The target is an acyl carrier protein from Saccharopolyspora.

Target sequence: MDDLFSRVSELLASRFEVEQADLRSDASFDDMGLDSLAQVELGEILAQEFGVDIDDEEMENMSTLTELVGALRQKGVAV

Starting minibinder: SPKEPETERLIALFYVFAGKFERLKAAGKAAPDDKKYQFIQRFLNEVVAQLEAIGTPRALEWVARVREYMAEMQRVAEANQ

Folding the sequences together gives this model.
């Protein structure tokens, strides 16, 4: 487990009240209890925290925590 | 009360979507068949629906405000058609 995964997991736990048990790498946003509005909010928070641009179509096309962390890495995010 | 933080979250999300629309308008792309315009409309309808479900006086006040903004969005989009 790397630091970026941990940082994103902490944001989900603190800002969206996602339970630790639901913060598995293969967890879907539905598994984490995030509806589509929460997913847009998440994209805005991540853009703010990491200084990247994640547009709404990109957010809609991702399903899992692993995919989200991978997208952040692709945009050059390092912790 | 747990309803007040949820109302404030939805108001903040309204401003996020309003900002997205203003950028789309500035780019000259706010039109009824534009994918980003349709996305903004869909999610603002959801903001309205969740504010209605909360049903407090403040939430209902914001239903009216969001709906007014959406009506203006529609006028702008139709003018670009």
């Amino acid at each position: 487990m790397d630091d970026l995964f941990s940082r994103v997991s902490e944001l989900l736990a603190s800002r969206f009240e996602v339970e630790q048990a639901d913060l598995r790498s293969d967890a879907s946003f539905d598994d984490m209890g995030l509806d589509s509005l929460a997913q847009v909010e998440l994209g805005e928070i991540l853009a703010q925290e990491f200084g990247v641009d994640i547009d709404d179509e990109e957010m809609e096309n991702m399903s899992t925590l692993t995919e989200l962390v991978g997208a952040l890495r692709q945009k050059g995010v390092a912790v | 009360s747990p309803k007040e933080p949820e109302t404030e979250r939805l108001i903040a999300l309204f401003y996020v979507f309003a900002g997205k629309f203003e950028r789309l308008k500035a780019a000259g792309k706010a039109a009824p068949d534009d994918k980003k315009y349709q996305f903004i409309q869909r999610f603002l309808n959801e903001v309205v629906a969740q504010l209605e479900a909360i049903g407090t006086p403040r939430a209902l006040e914001w239903v009216a405000r969001v709906r007014e903004y959406m009506a203006e969005m529609q006028r702008v989009a139709e003018a670009n058609q």

All structures and changes in binding described here are computational predictions, not experimental observations.

## Design 1: L13F and F39K

With L13F and F39K, predicted affinity is lower than for the starting binder, which remains the current lead. In the lead, Leu13 on helix 1 rests against the target's Leu37 and Glu41, while Phe39 on helix 2 covers the target's Val40, Asp56 and Glu60. Either mutation could disturb this packing, but the variant has no reliable bound structure to inspect.

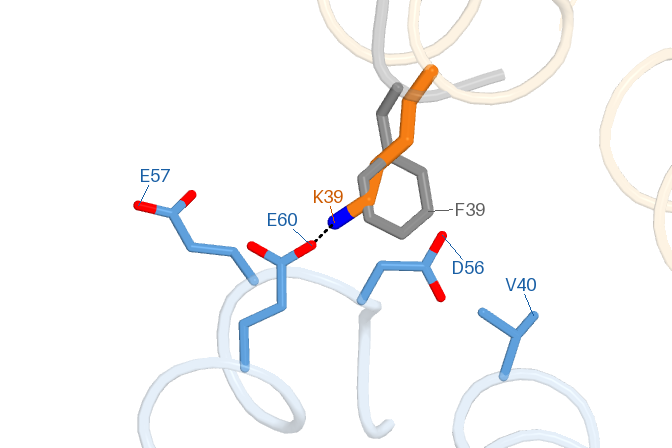
F39K near Val40, Asp56 and Glu60, with the old side chain gray, the new one orange and target residues blue. The close-ups each come from a single predicted structure, whose polar contacts are dashed; a bond that most other predictions lack is treated as absent in the text.

## Design 2: F43D and Q74E

F43D with Q74E ranks about the same and is not kept. The binder's Phe43, on helix 2, lies against the target's Ser36, Leu37 and Val40. Aspartate gives up that packing and puts a negative charge near the target's Asp56, and some contacts elsewhere also disappear. Binder position 74, on helix 3, makes no lasting contact either way. These changes look unfavorable and do not explain the neutral result.

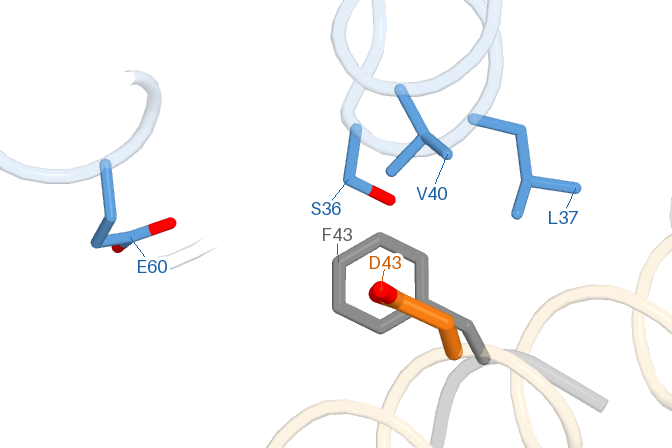
F43D beside the target's Ser36, Leu37 and Val40.

## Design 3: F17M and F43Y

Combining F17M and F43Y is expected to hurt. Both original rings meet the target's Leu37 and Val40, one from each binding helix. A tyrosine hydroxyl may be awkward beside this nonpolar patch, but the new contacts are uncertain and the methionine could also contribute.

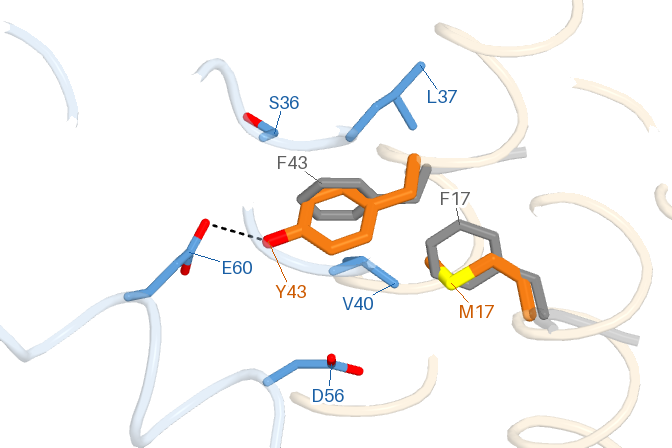
F17M and F43Y around the target's Ser36, Leu37 and Val40.

## Design 4: R9N and F43T

R9N and F43T bring a large predicted loss. The binder's Arg9, on helix 1, forms a salt bridge with the target's Glu41, which a neutral asparagine cannot reproduce. Threonine also offers less packing surface than Phe43. The variant cannot be placed confidently, but the earlier tolerance of aspartate at 43 casts suspicion on R9N.

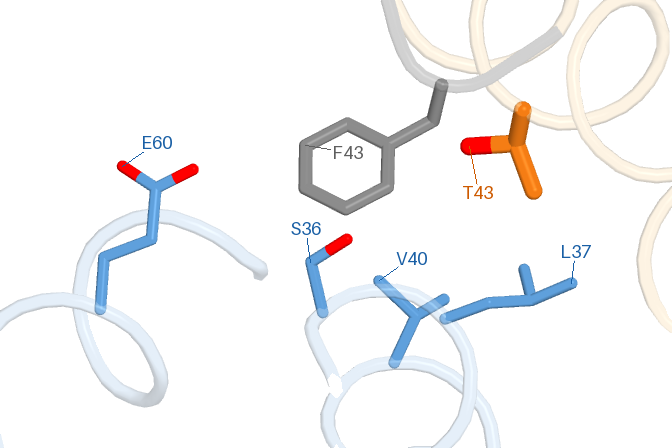
F43T facing the target's Ser36, Leu37 and Val40.

## Design 5: V16R and R65E

The V16R, R65E design is predicted to bind worse. The binder's Val16, on helix 1, sits against the target's Glu44, whereas Arg65, on its third helix, has no stable target partner. Arginine beside glutamate sounds attractive, yet no dependable pose emerges to show a salt bridge. The long side chain may fit poorly where a compact one sat.

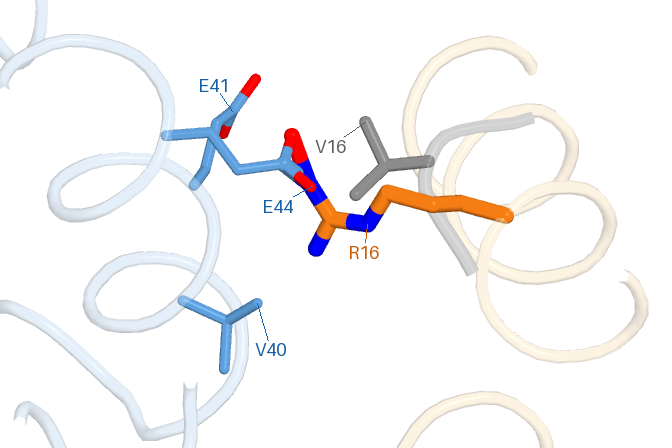
V16R near the target's Val40, Glu41 and Glu44.

## Design 6: V16K and Q50E

V16K plus Q50E ranks far worse. The binder's Gln50, on helix 2, hydrogen bonds to the target's Asp35 and touches its Leu37. Glutamate lacks the amide donor and would probably repel Asp35, while lysine again puts a long, charged chain at binder position 16. Both explanations are inferences, since the bound arrangement is unresolved.

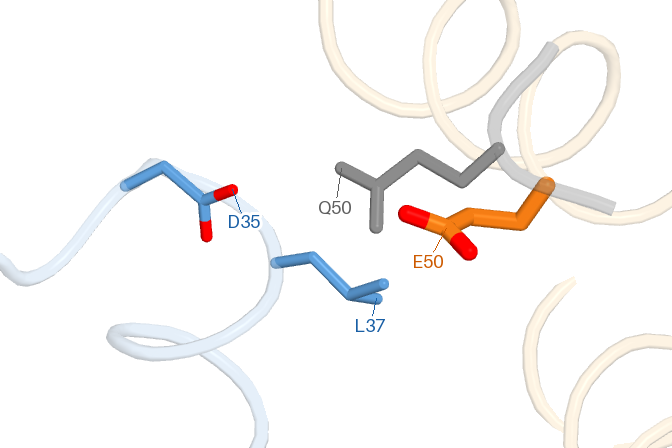
Q50E beside the target's Asp35 and Leu37.

## Design 7: V16E and E46N

With V16E and E46N, predicted affinity is much lower. The first mutation would set an acid against the target's Glu44, and the second shortens a helix 2 side chain that leans on the target's Leu37. Charge repulsion is plausible, though there is no trustworthy complex to confirm it.

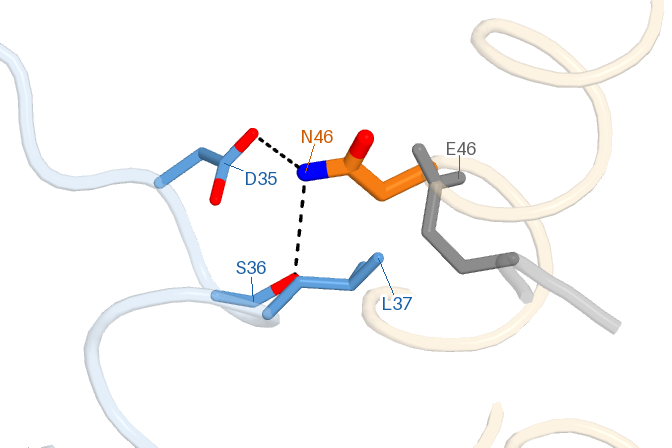
E46N near the target's Asp35, Ser36 and Leu37.

## Design 8: K35R and F43W

K35R and F43W are expected to hurt substantially. The binder's Lys35, on helix 2, pairs with the target's Glu57, and arginine preserves the necessary charge. That makes tryptophan the likelier cause, perhaps by crowding the target's Ser36, Leu37 and Val40, although its position is uncertain.

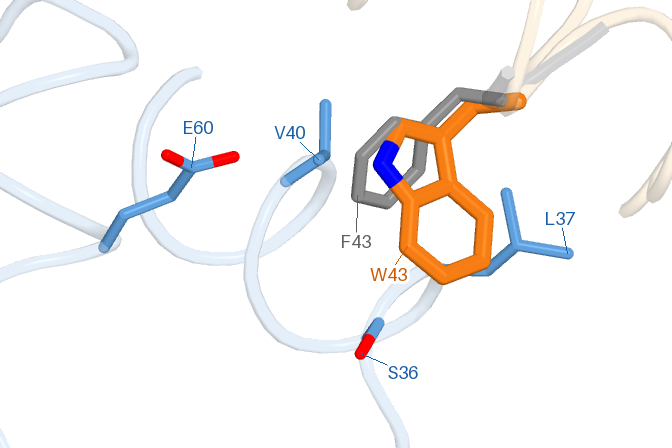
F43W against the target's Ser36, Leu37 and Val40.

## Design 9: K35Y and R42M

K35Y with R42M gives a predicted loss. Helix 2 gives up the charges behind its salt bridges, from Lys35 to the target's Glu57 and from Arg42 to the target's Glu60. The new contacts are unclear, but neutral replacements should be less attracted to this acidic stretch.

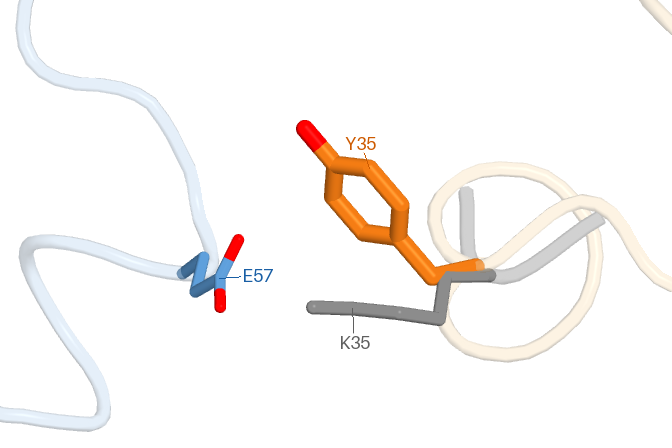
K35Y beside the target's Glu57.

## Design 10: R9M and L10R

The R9M, L10R variant is predicted to bind far worse. Methionine cannot keep the salt bridge to the target's Glu41, and arginine replaces a helix 1 leucine that only grazes the target's Leu37. No convincing pose results, and a positive charge one position along apparently cannot stand in for Arg9.

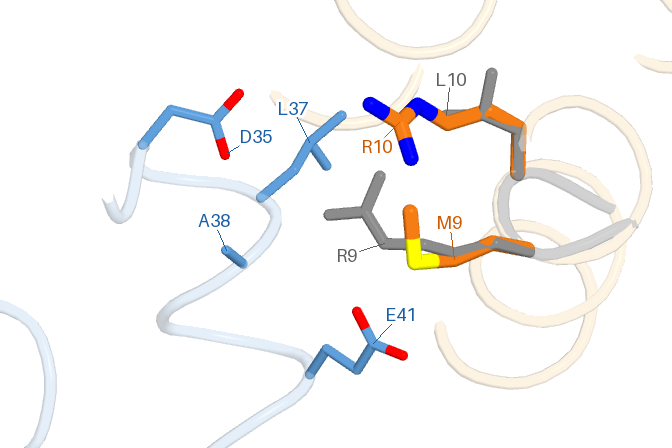
R9M and L10R laid onto the earlier design's pose, near the target's Leu37 and Glu41.

## Design 11: F39K and R42Y

F39K and R42Y leave predicted affinity essentially unchanged, so the current lead stays. The binder's Lys39 takes over the salt bridge to the target's Glu60, while Tyr42 makes no persistent contact. The binder also loses its Glu46 packing and Gln50 hydrogen bond. The relocated bridge may compensate, and the tolerance of F39K here hints that L13F was the trouble in design 1.

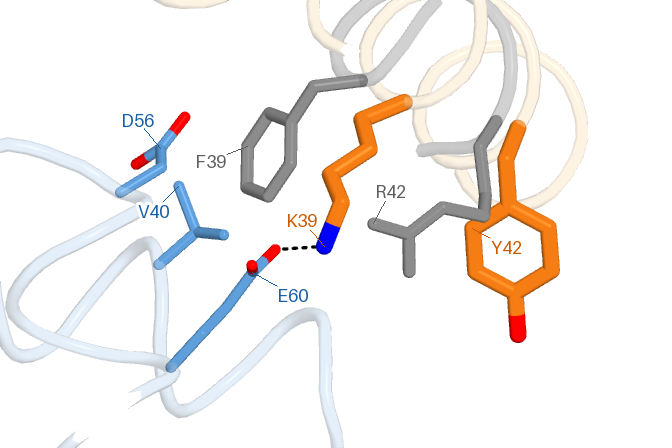
F39K and R42Y with the target's Val40, Asp56 and Glu60.

## Design 12: R9W and R42N

Together, R9W and R42N rank far worse. They remove the arginines that reach the target's Glu41 and Glu60, this time without supplying a replacement charge. The variant's placement is unreliable, but each binding helix has probably lost an electrostatic anchor.

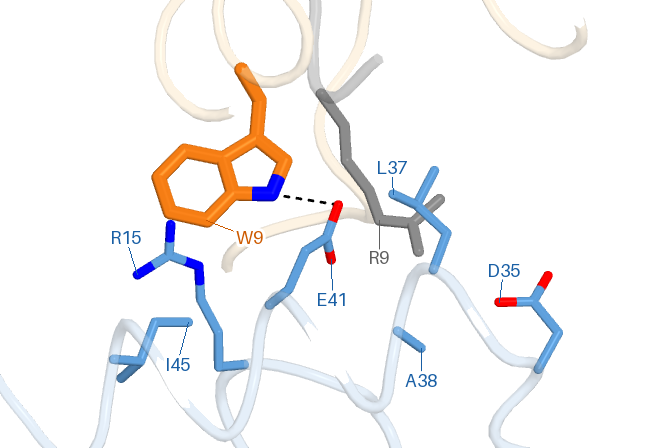
R9W near the target's Leu37, Ala38 and Glu41.

## Design 13: L10K and E46R

L10K and E46R produce a steep predicted loss. Both original residues border the target's Leu37, Leu10 only lightly. Without a credible pose the cause stays open, but adding positive charge is evidently not enough, even against an acidic target.

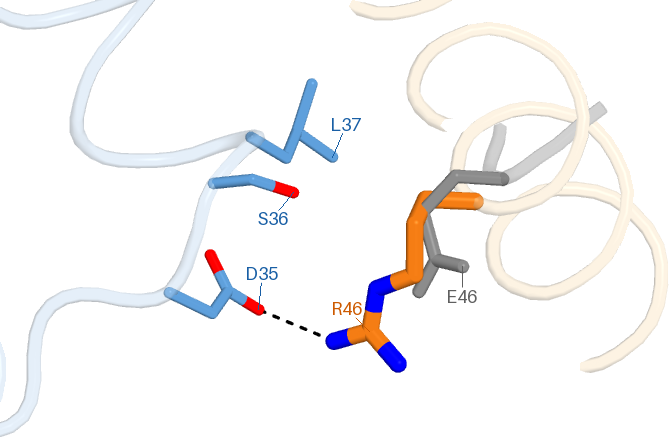
E46R beside the target's Asp35, Ser36 and Leu37.

## Design 14: R9Y and L13N

For R9Y with L13N, predicted affinity is far lower. Tyrosine cannot form the salt bridge to the target's Glu41, and asparagine puts a polar amide where leucine covered the target's Leu37. The new geometry is uncertain. Every replacement of the binder's Arg9 has accompanied a large predicted loss, though always alongside another mutation.

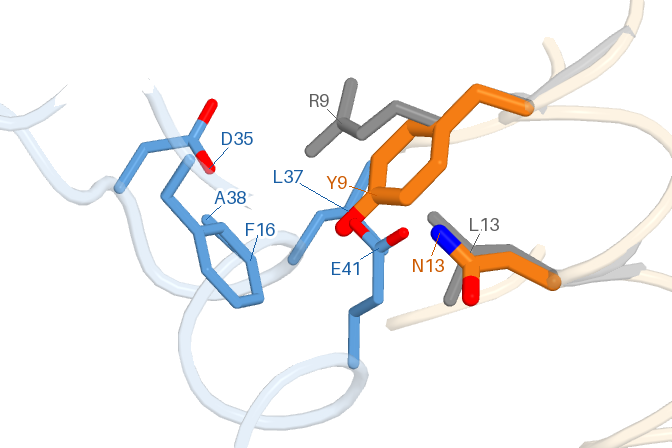
R9Y and L13N laid onto the earlier design's pose, near the target's Leu37 and Glu41.

## Design 15: D33G and V48I

D33G and V48I make no appreciable difference to the ranking and are not carried forward. Binder position 33 lies in a loop and 48 in helix 2. Neither engages the target steadily before or after mutation, which fits the result.

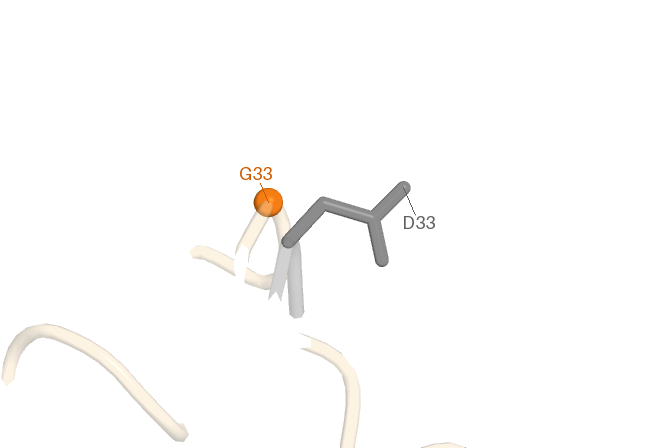
D33G, with no target residue close enough to draw.

## Design 16: D34N and F43M

D34N with F43M yields a predicted gain and becomes the current lead. The binder's Met43 still meets the target's Ser36 and Leu37, though no longer its Val40, so added contact does not explain the result. Flexible methionine may settle more comfortably than a rigid ring. Asn34, in a binder loop, makes no stable contact, but removing the aspartate could ease long-range repulsion from the acidic target. Neither mutation can be credited alone.

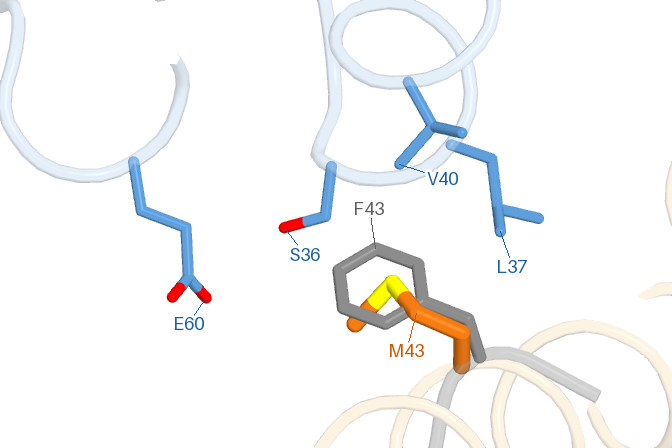
F43M beside the target's Ser36, Leu37 and Val40.

## Design 17: V16I and F17L

Added to the current lead, V16I and F17L are expected to help, and both are kept. The binder's Ile16 stays against the target's Glu44 with a slightly larger nonpolar side chain. Its Leu17 only brushes the target's Leu37 and Val40, where phenylalanine packed, but the binder's Leu13 and Met43 now both reach Val40. Removing the ring may let these neighbors close in, although the two mutations' effects cannot be separated.

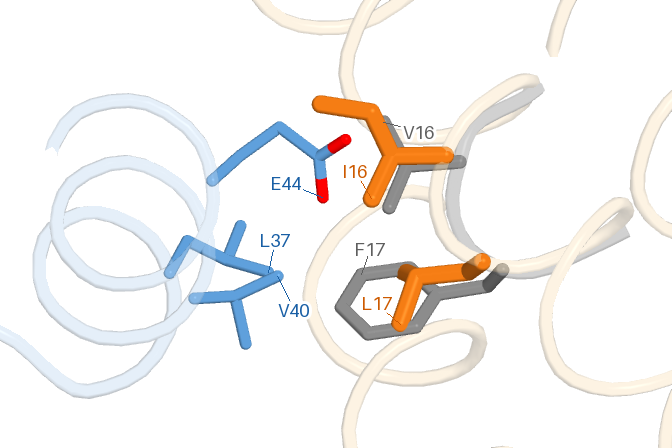
V16I and F17L with the target's Leu37, Val40 and Glu44.

## The final binder and what the target favors

Design 17 is the best overall. It carries V16I, F17L, D34N and F43M, ranks far better than the start, and has a confidently predicted interface.

Final sequence: SPKEPETERLIALFYILAGKFERLKAAGKAAPDNKKYQFIQRMLNEVVAQLEAIGTPRALEWVARVREYMAEMQRVAEANQ

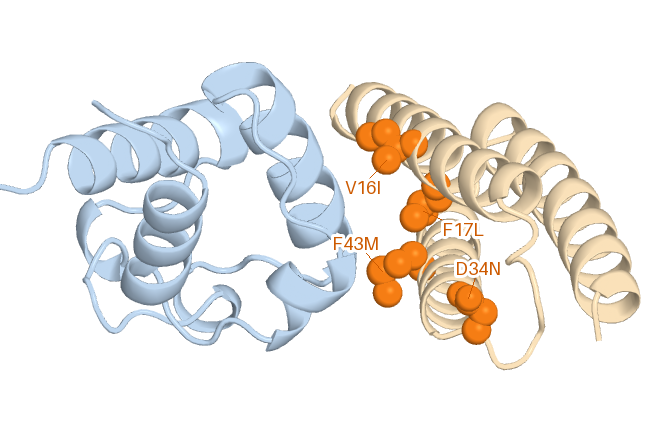
The final complex, with the target pale blue, the binder pale orange and side chains that differ from the start as orange spheres.

The predictions favor a nonpolar center over the target's Leu37 and Val40, supplied by the binder's Leu13, Phe39, Met43 and Val47, with Glu46 also lying against Leu37. Fit appears to matter more than bulk: the best design has isoleucine at 16, leucine at 17 and methionine at 43.

Around that center, they favor specific partners for the target's acids. The binder's Arg9, Lys20 and Arg42 form salt bridges with the target's Glu41, Asp56 and Glu60, respectively, and its Gln50 hydrogen bonds to the target's Asp35. Arg9 looks especially worth preserving, whereas the bridge to Glu60 can also come from a lysine at binder position 39.

With the caution that all mutations came in pairs, the predictions argue against charged residues at binder position 16, phenylalanine or asparagine at 13, larger aromatics at 43, an acid at 50, and positive charges at 10 or 46.